# Substitutions in a minibinder against an Hpt domain-containing protein

The target was an Hpt domain-containing protein from Litoreibacter albidus.

Target sequence: MTQTSAVQIGLERIKLRFLSQLDDKLDLLELQLDQLLIPQKRANAMRAIQAEAHKISGTAPVIGLPELGSVAATVDTAIAGLSASAMTESVTRRLQAQVELLLETGALAVQGMSPDQ

Starting binder sequence: SPVLIVIVPFLNQQGEVQYPAGVVTLENGKEVFRRHRAKSIEELLDLLRKYTDDEEKIKEIEEAAKKGKNVNILIDEDGVDVDVEPGNLDVENQ

Here is the predicted structure of the unmutated complex.
Amino acid sequence: MTQTSAVQIGLERIKLRFLSQLDDKLDLLELQLDQLLIPQKRANAMRAIQAEAHKISGTAPVIGLPELGSVAATVDTAIAGLSASAMTESVTRRLQAQVELLLETGALAVQGMSPDQ
Amino acid sequence: SPVLIVIVPFLNQQGEVQYPAGVVTLENGKEVFRRHRAKSIEELLDLLRKYTDDEEKIKEIEEAAKKGKNVNILIDEDGVDVDVEPGNLDVENQ
């Protein structure tokens, strides 16, 4: 009982630290999402979004947030297959929608409204 | 007015597949994003039927989503365009 409680407390602290850092990552993602609309900034925005999505996708499943992990992995994978010069309006809008899904899923996780709770 | 739908199947902690989706519509000249989470394939189909009657395309989307693939859908005056990408679920041997 005591050992189980200590492990549960430690895991909860790791999750809370991740969620605090996630709030900052979501702010960055939102800024970079706006930059996708600017051709001169698009390549850097794609890489910045991918970097944050990759980090989220690696950690979220481990701390019991598989939906967040999956939507982040989708963004990471989508960008891995693209170059900025291949970004048509259609492709850009699809990526924007995928990042918006990540943003909303992350916001719910920060609020404690994840379906995995 | 075009509608864009992105679907990202995932496996929850109970071993059930769910279908988070983002829907982009145009409302009063502005793009509006709404998150939906279909907790079953039936709920996903109900969501799709709000935006299209194209049952052949709905079946194509259903089959891809059941395989755990990500699905991107553009619905406009020309019809339904379905784009299928690898997902996070590996329900299909590669």

Every structure and binding outcome described here was predicted by computation, and none was measured.

## 1. L11F and N88L

The first candidate combined L11F and N88L. Binder L11, on strand 1, only grazed target P66, while N88, in a loop, lay against target S70 and hydrogen-bonded to its backbone. The modelled interface improved, and the candidate became the template, the design on which further substitutions were made.

F11 still only grazed P66, and L88 packed against S70 without the hydrogen bond. Leucine may have covered that patch better, but this comparison could not separate the two substitutions.

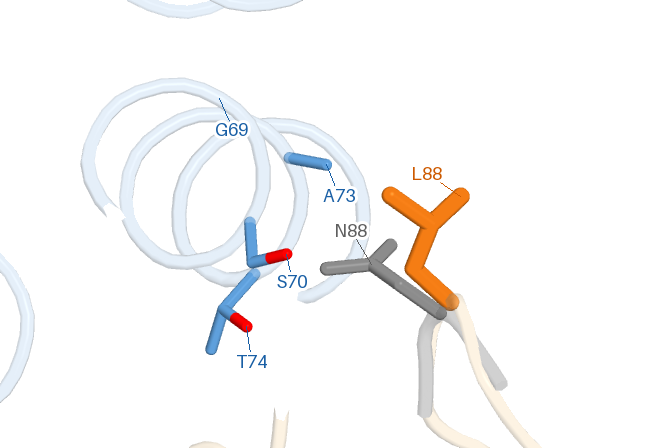
N88L near target G69, S70, A73 and T74, with the old side chain in gray, the new one in orange and target residues in blue. In every panel, a dashed line is a polar contact in that particular model; a bond that most other predictions lack is treated as absent in the text.

## 2. F10N

F10N replaced a strand 1 phenylalanine that rested on target P66 and E67. By the model, this candidate was far less likely to bind, and it was dropped. No reliable pose emerged. A small polar amide probably could not replace the broad ring against the proline and the aliphatic part of the glutamate.

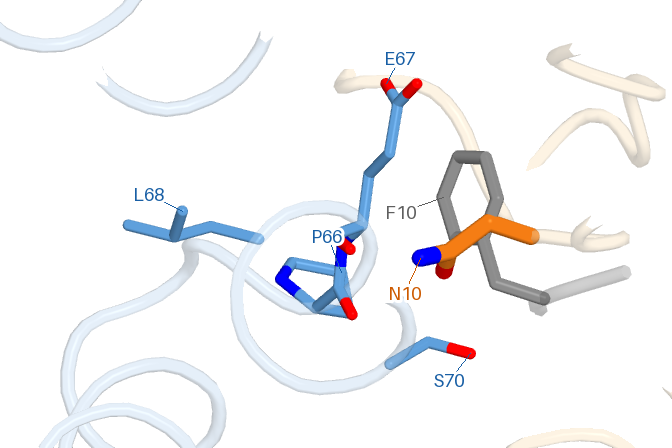
F10N beside target P66, E67, L68 and S70.

## 3. F33W

On strand 3, F33W enlarged a ring that lay against target E100 and L101. The result was a much poorer predicted binder, so the template kept F33. The binder could not be placed with confidence, perhaps because the indole was too bulky for the space beside the target helix.

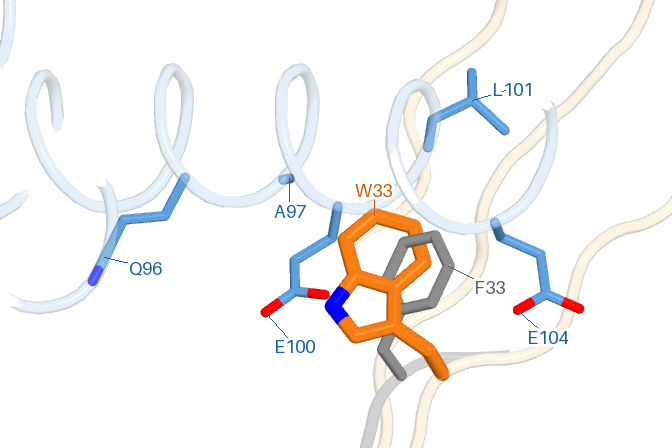
F33W with target Q96, A97, E100, L101 and E104.

## 4. N72D

Binder N72, on strand 4, packed against target R94 and hydrogen-bonded to target Q98. The substitution N72D was expected to hurt badly and was not kept. The predicted arrangement was uncertain. Although a negative charge might seem to suit a nearby arginine, aspartate lacks asparagine's hydrogen-bond donor, which the contact with Q98 may have required.

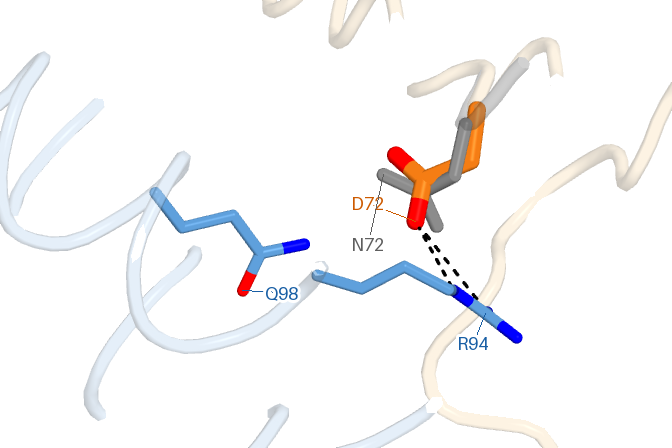
N72D next to target R94 and Q98.

## 5. V8S

V8S altered a strand 1 valine nestled among target S70, V71, T74 and L101. The modelled interface deteriorated sharply, and valine stayed. Serine gave no dependable complex. The valine had reached two target helices at once, and a smaller, polar side chain probably filled that partly hydrophobic space poorly.

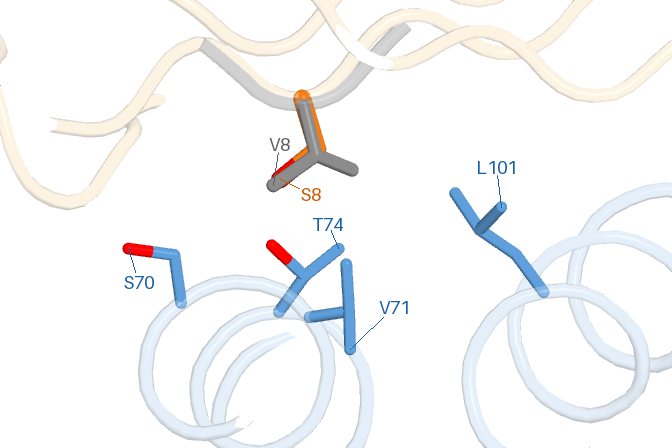
V8S laid onto the template's pose, with target S70, V71, T74 and L101.

## 6. R35M

R35M removed a strand 3 arginine that formed a salt bridge with target E67 and lay along target L101, E104 and L108. By the model, the candidate was about as likely to bind as the template, which remained in place.

The pose was different, however, with M35 against target Q3, T4 and V7 near the N-terminus. The similar outcome therefore did not show that methionine could stand in at the original site. Arginine may have helped to specify where the binder sat.

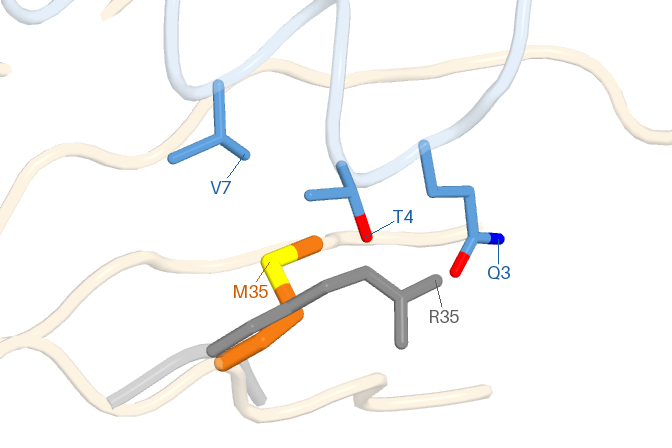
R35M with target Q3, T4 and V7, the old binder laid onto the new pose.

## 7. L4F

Binder L4, early in strand 1, contacted target R93 and A97. With L4F, the design was expected to be a much weaker binder and was set aside. Its placement on the target was unresolved. A rigid aromatic ring may not have fitted where the smaller leucine had.

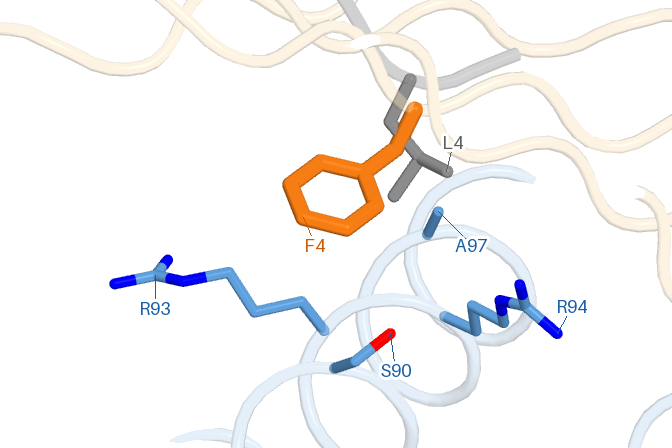
L4F alongside target S90, R93, R94 and A97.

## 8. F33Y

F33Y added a hydroxyl to the binder ring that touched target E100 and L101. This made a far poorer predicted binder, and the template was unchanged. There was no trustworthy pose to inspect. Together with F33W, the result suggested that this site had little tolerance for extra bulk or a polar group on the ring.

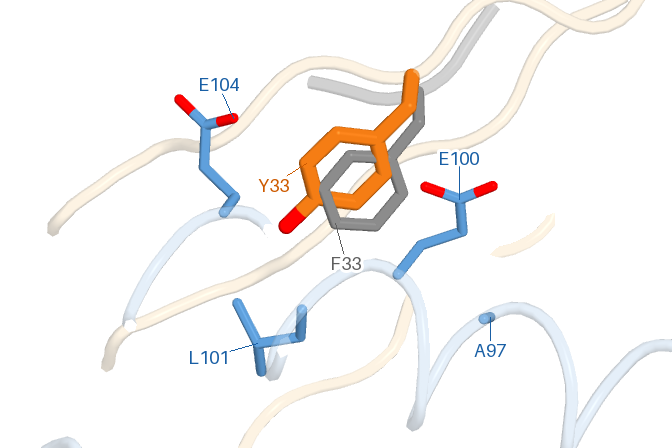
F33Y facing target A97, E100, L101 and E104.

## 9. N70Y and D83N

This candidate paired N70Y on strand 4 with D83N on strand 5. Binder N70 had hydrogen-bonded to target T74, and binder D83 had packed against target R94 in a salt bridge. Together the substitutions were expected to hurt severely, and neither was carried forward.

The model settled on no clear binding mode. Tyrosine might have crowded T74, or the neutral amide might have cost the attraction to R94, but their effects could not be told apart.

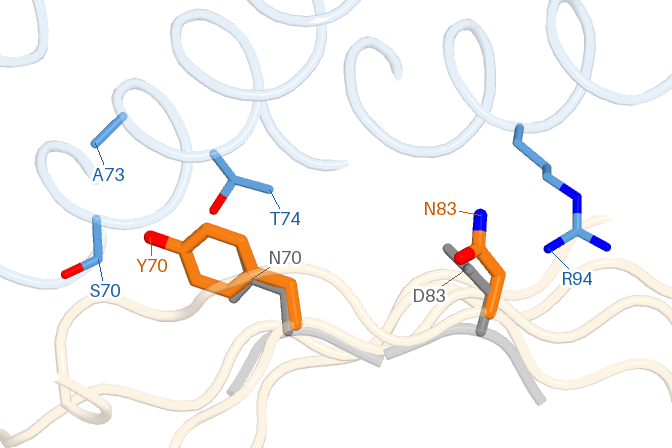
N70Y and D83N with target S70, A73, T74 and R94.

## 10. F33Y and L88R

F33Y was combined with L88R, changing the ring against target E100 and L101 and the loop leucine against target S70. The candidate was much less likely to bind, by the model, and was discarded. Its docking remained uncertain. Since F33Y alone had already produced a similar result, little could be learned about arginine at binder position 88.

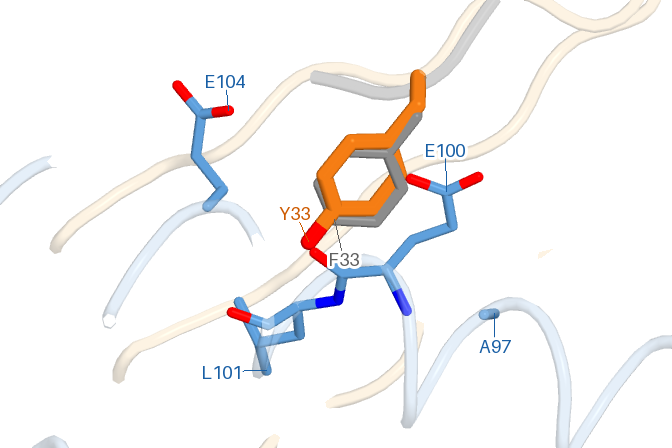
F33Y in the double variant, laid onto the template's pose, with target A97, E100, L101 and E104.

## 11. F11L

F11L restored the starting residue at a strand 1 position where phenylalanine made only glancing contact with target P66. The reversion was expected to help, and this candidate became the template.

L11 hardly reached P66 either, so the contacts did not explain the gain. The template now differed from the start only by N88L, which identified that substitution as the source of the first candidate's predicted improvement.

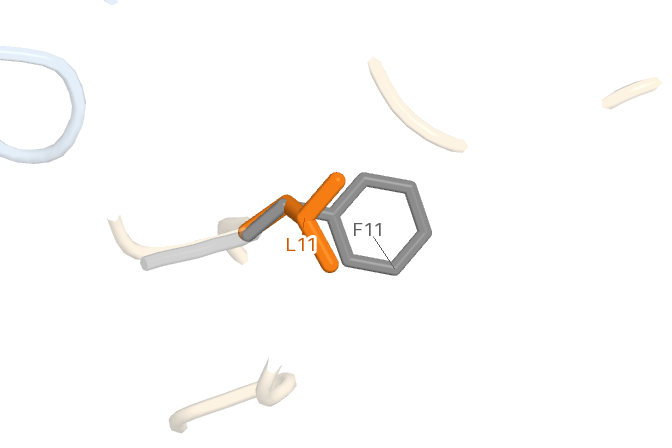
F11L, with no target residue close enough to be drawn.

## 12. L4V and L11I

L4V and L11I put beta-branched residues into strand 1, where L4 leaned on target R93 and A97 and L11 just brushed target P66. The modelled interface deteriorated greatly, so both leucines were retained.

No convincing complex was predicted. Valine may have been too short to make the contacts of L4, although an effect of the isoleucine could not be excluded.

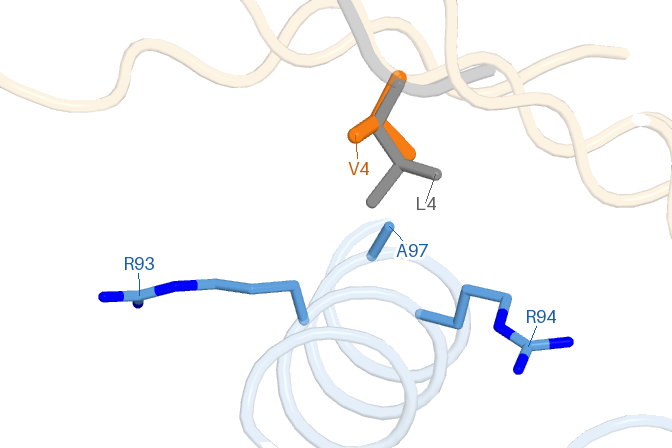
L4V in the double variant, laid onto the template's pose, with target R93, R94 and A97.

## 13. L74H

L74H changed a strand 4 residue of the binder that had no consistent contact with the target. The candidate was a better predicted binder and was adopted as the template.

H74 made no lasting contact either, and elsewhere binder V8 lost its packing against target L101. These contacts did not account for the improvement, which may have arisen indirectly within the binder's own sheet.

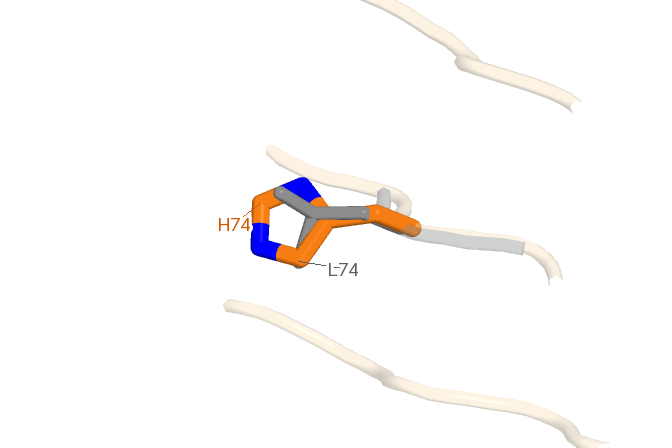
L74H, with no target residue near enough to appear.

## 14. L4G

L4G stripped away the binder side chain that met target R93 and A97. A far weaker binder was expected, and the substitution was rejected.

G4 had no stable contact with the target. Binder V24 now touched A97, while binder Q13 lost its contact with target P66. Glycine probably gave up packing and may also have loosened the strand. Taken with the phenylalanine candidate and, less directly, the valine one, this suggested a need for leucine's particular size and shape.

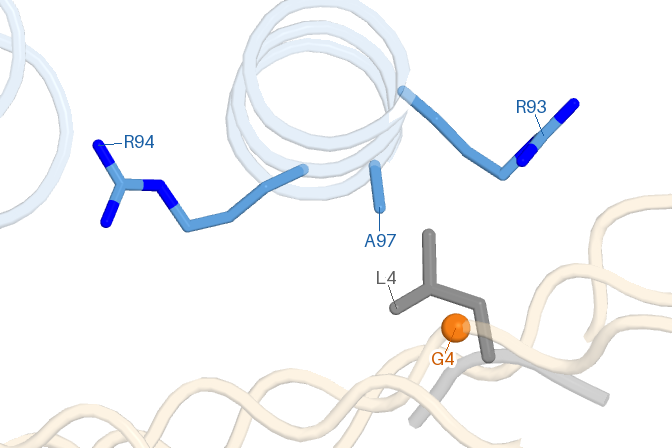
L4G opposite target R93, R94 and A97.

## 15. P20A

On strand 2, P20A replaced a proline that sat against target E67. The modelled interface improved, and the substitution entered the template.

A20 kept the contact with E67, while binder F10 no longer packed against target P66. With no new contact to explain the gain, one possibility was that alanine, which has a backbone NH and no constraining ring, allowed a more regular strand.

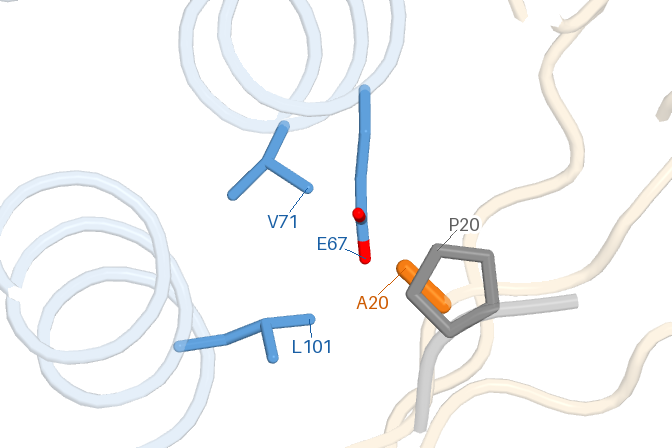
P20A near target E67, V71 and L101.

## 16. N72D

N72D was made on the updated template, where binder N72 still lay against target R94 and hydrogen-bonded to target Q98. By the model, binding became far less likely, and asparagine was kept. As before, the complex could not be predicted reliably. The same result in two backgrounds supported the inference that this position needed a neutral amide able to donate a hydrogen bond.

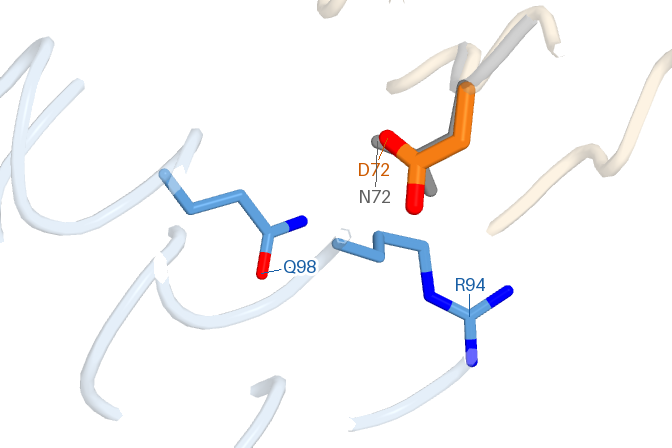
N72D laid onto the template's pose, with target R94 and Q98.

## The final design and what the predictions favored

The best design was candidate 15, which carried P20A, L74H and N88L. It was a far better predicted binder than the start, and its interface was modelled with confidence.

Final binder sequence: SPVLIVIVPFLNQQGEVQYAAGVVTLENGKEVFRRHRAKSIEELLDLLRKYTDDEEKIKEIEEAAKKGKNVNIHIDEDGVDVDVEPGLLDVENQ

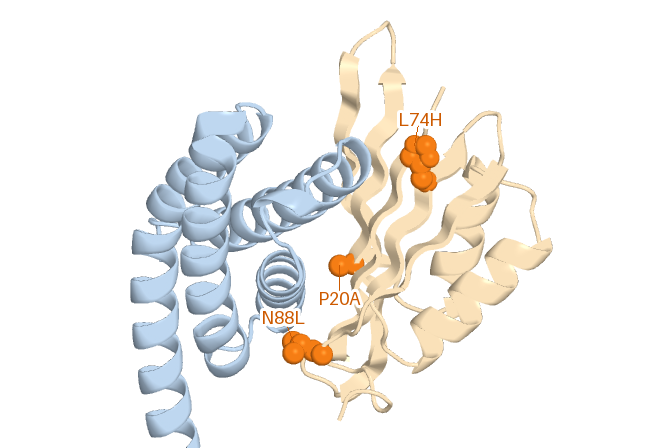
The whole final complex, with the target in pale blue, the binder in pale orange and the side chains that differ from the start as orange spheres.

The predictions favored nonpolar strand residues closely fitted to the target's helices. In the final design, binder L4 met target R93 and A97, V8 met S70, V71 and T74, F10 met E67, and F33 met E100, L101 and E104. Binder V6 also packed against target A97 and Q98, but was never varied.

Polar contacts flanked this packing. Binder N70 and N72 hydrogen-bonded to target T74 and Q98, respectively. Binder R35 and R37 paired with target E67, and binder D83 and E85 with target R94. Among these, the evidence was clearest for keeping asparagine at position 72, while R35 appeared to help set the pose.

The model disfavored phenylalanine or glycine at binder position 4, small polar residues at 8 and 10, tryptophan or tyrosine at 33, and aspartate at 72, as well as the pairs N70Y with D83N and L4V with L11I. It favored keeping the fitted nonpolar residues and their polar neighbours, with leucine at 88 against target S70, alanine at 20 against target E67, leucine over phenylalanine at 11, and histidine at the non-contacting position 74.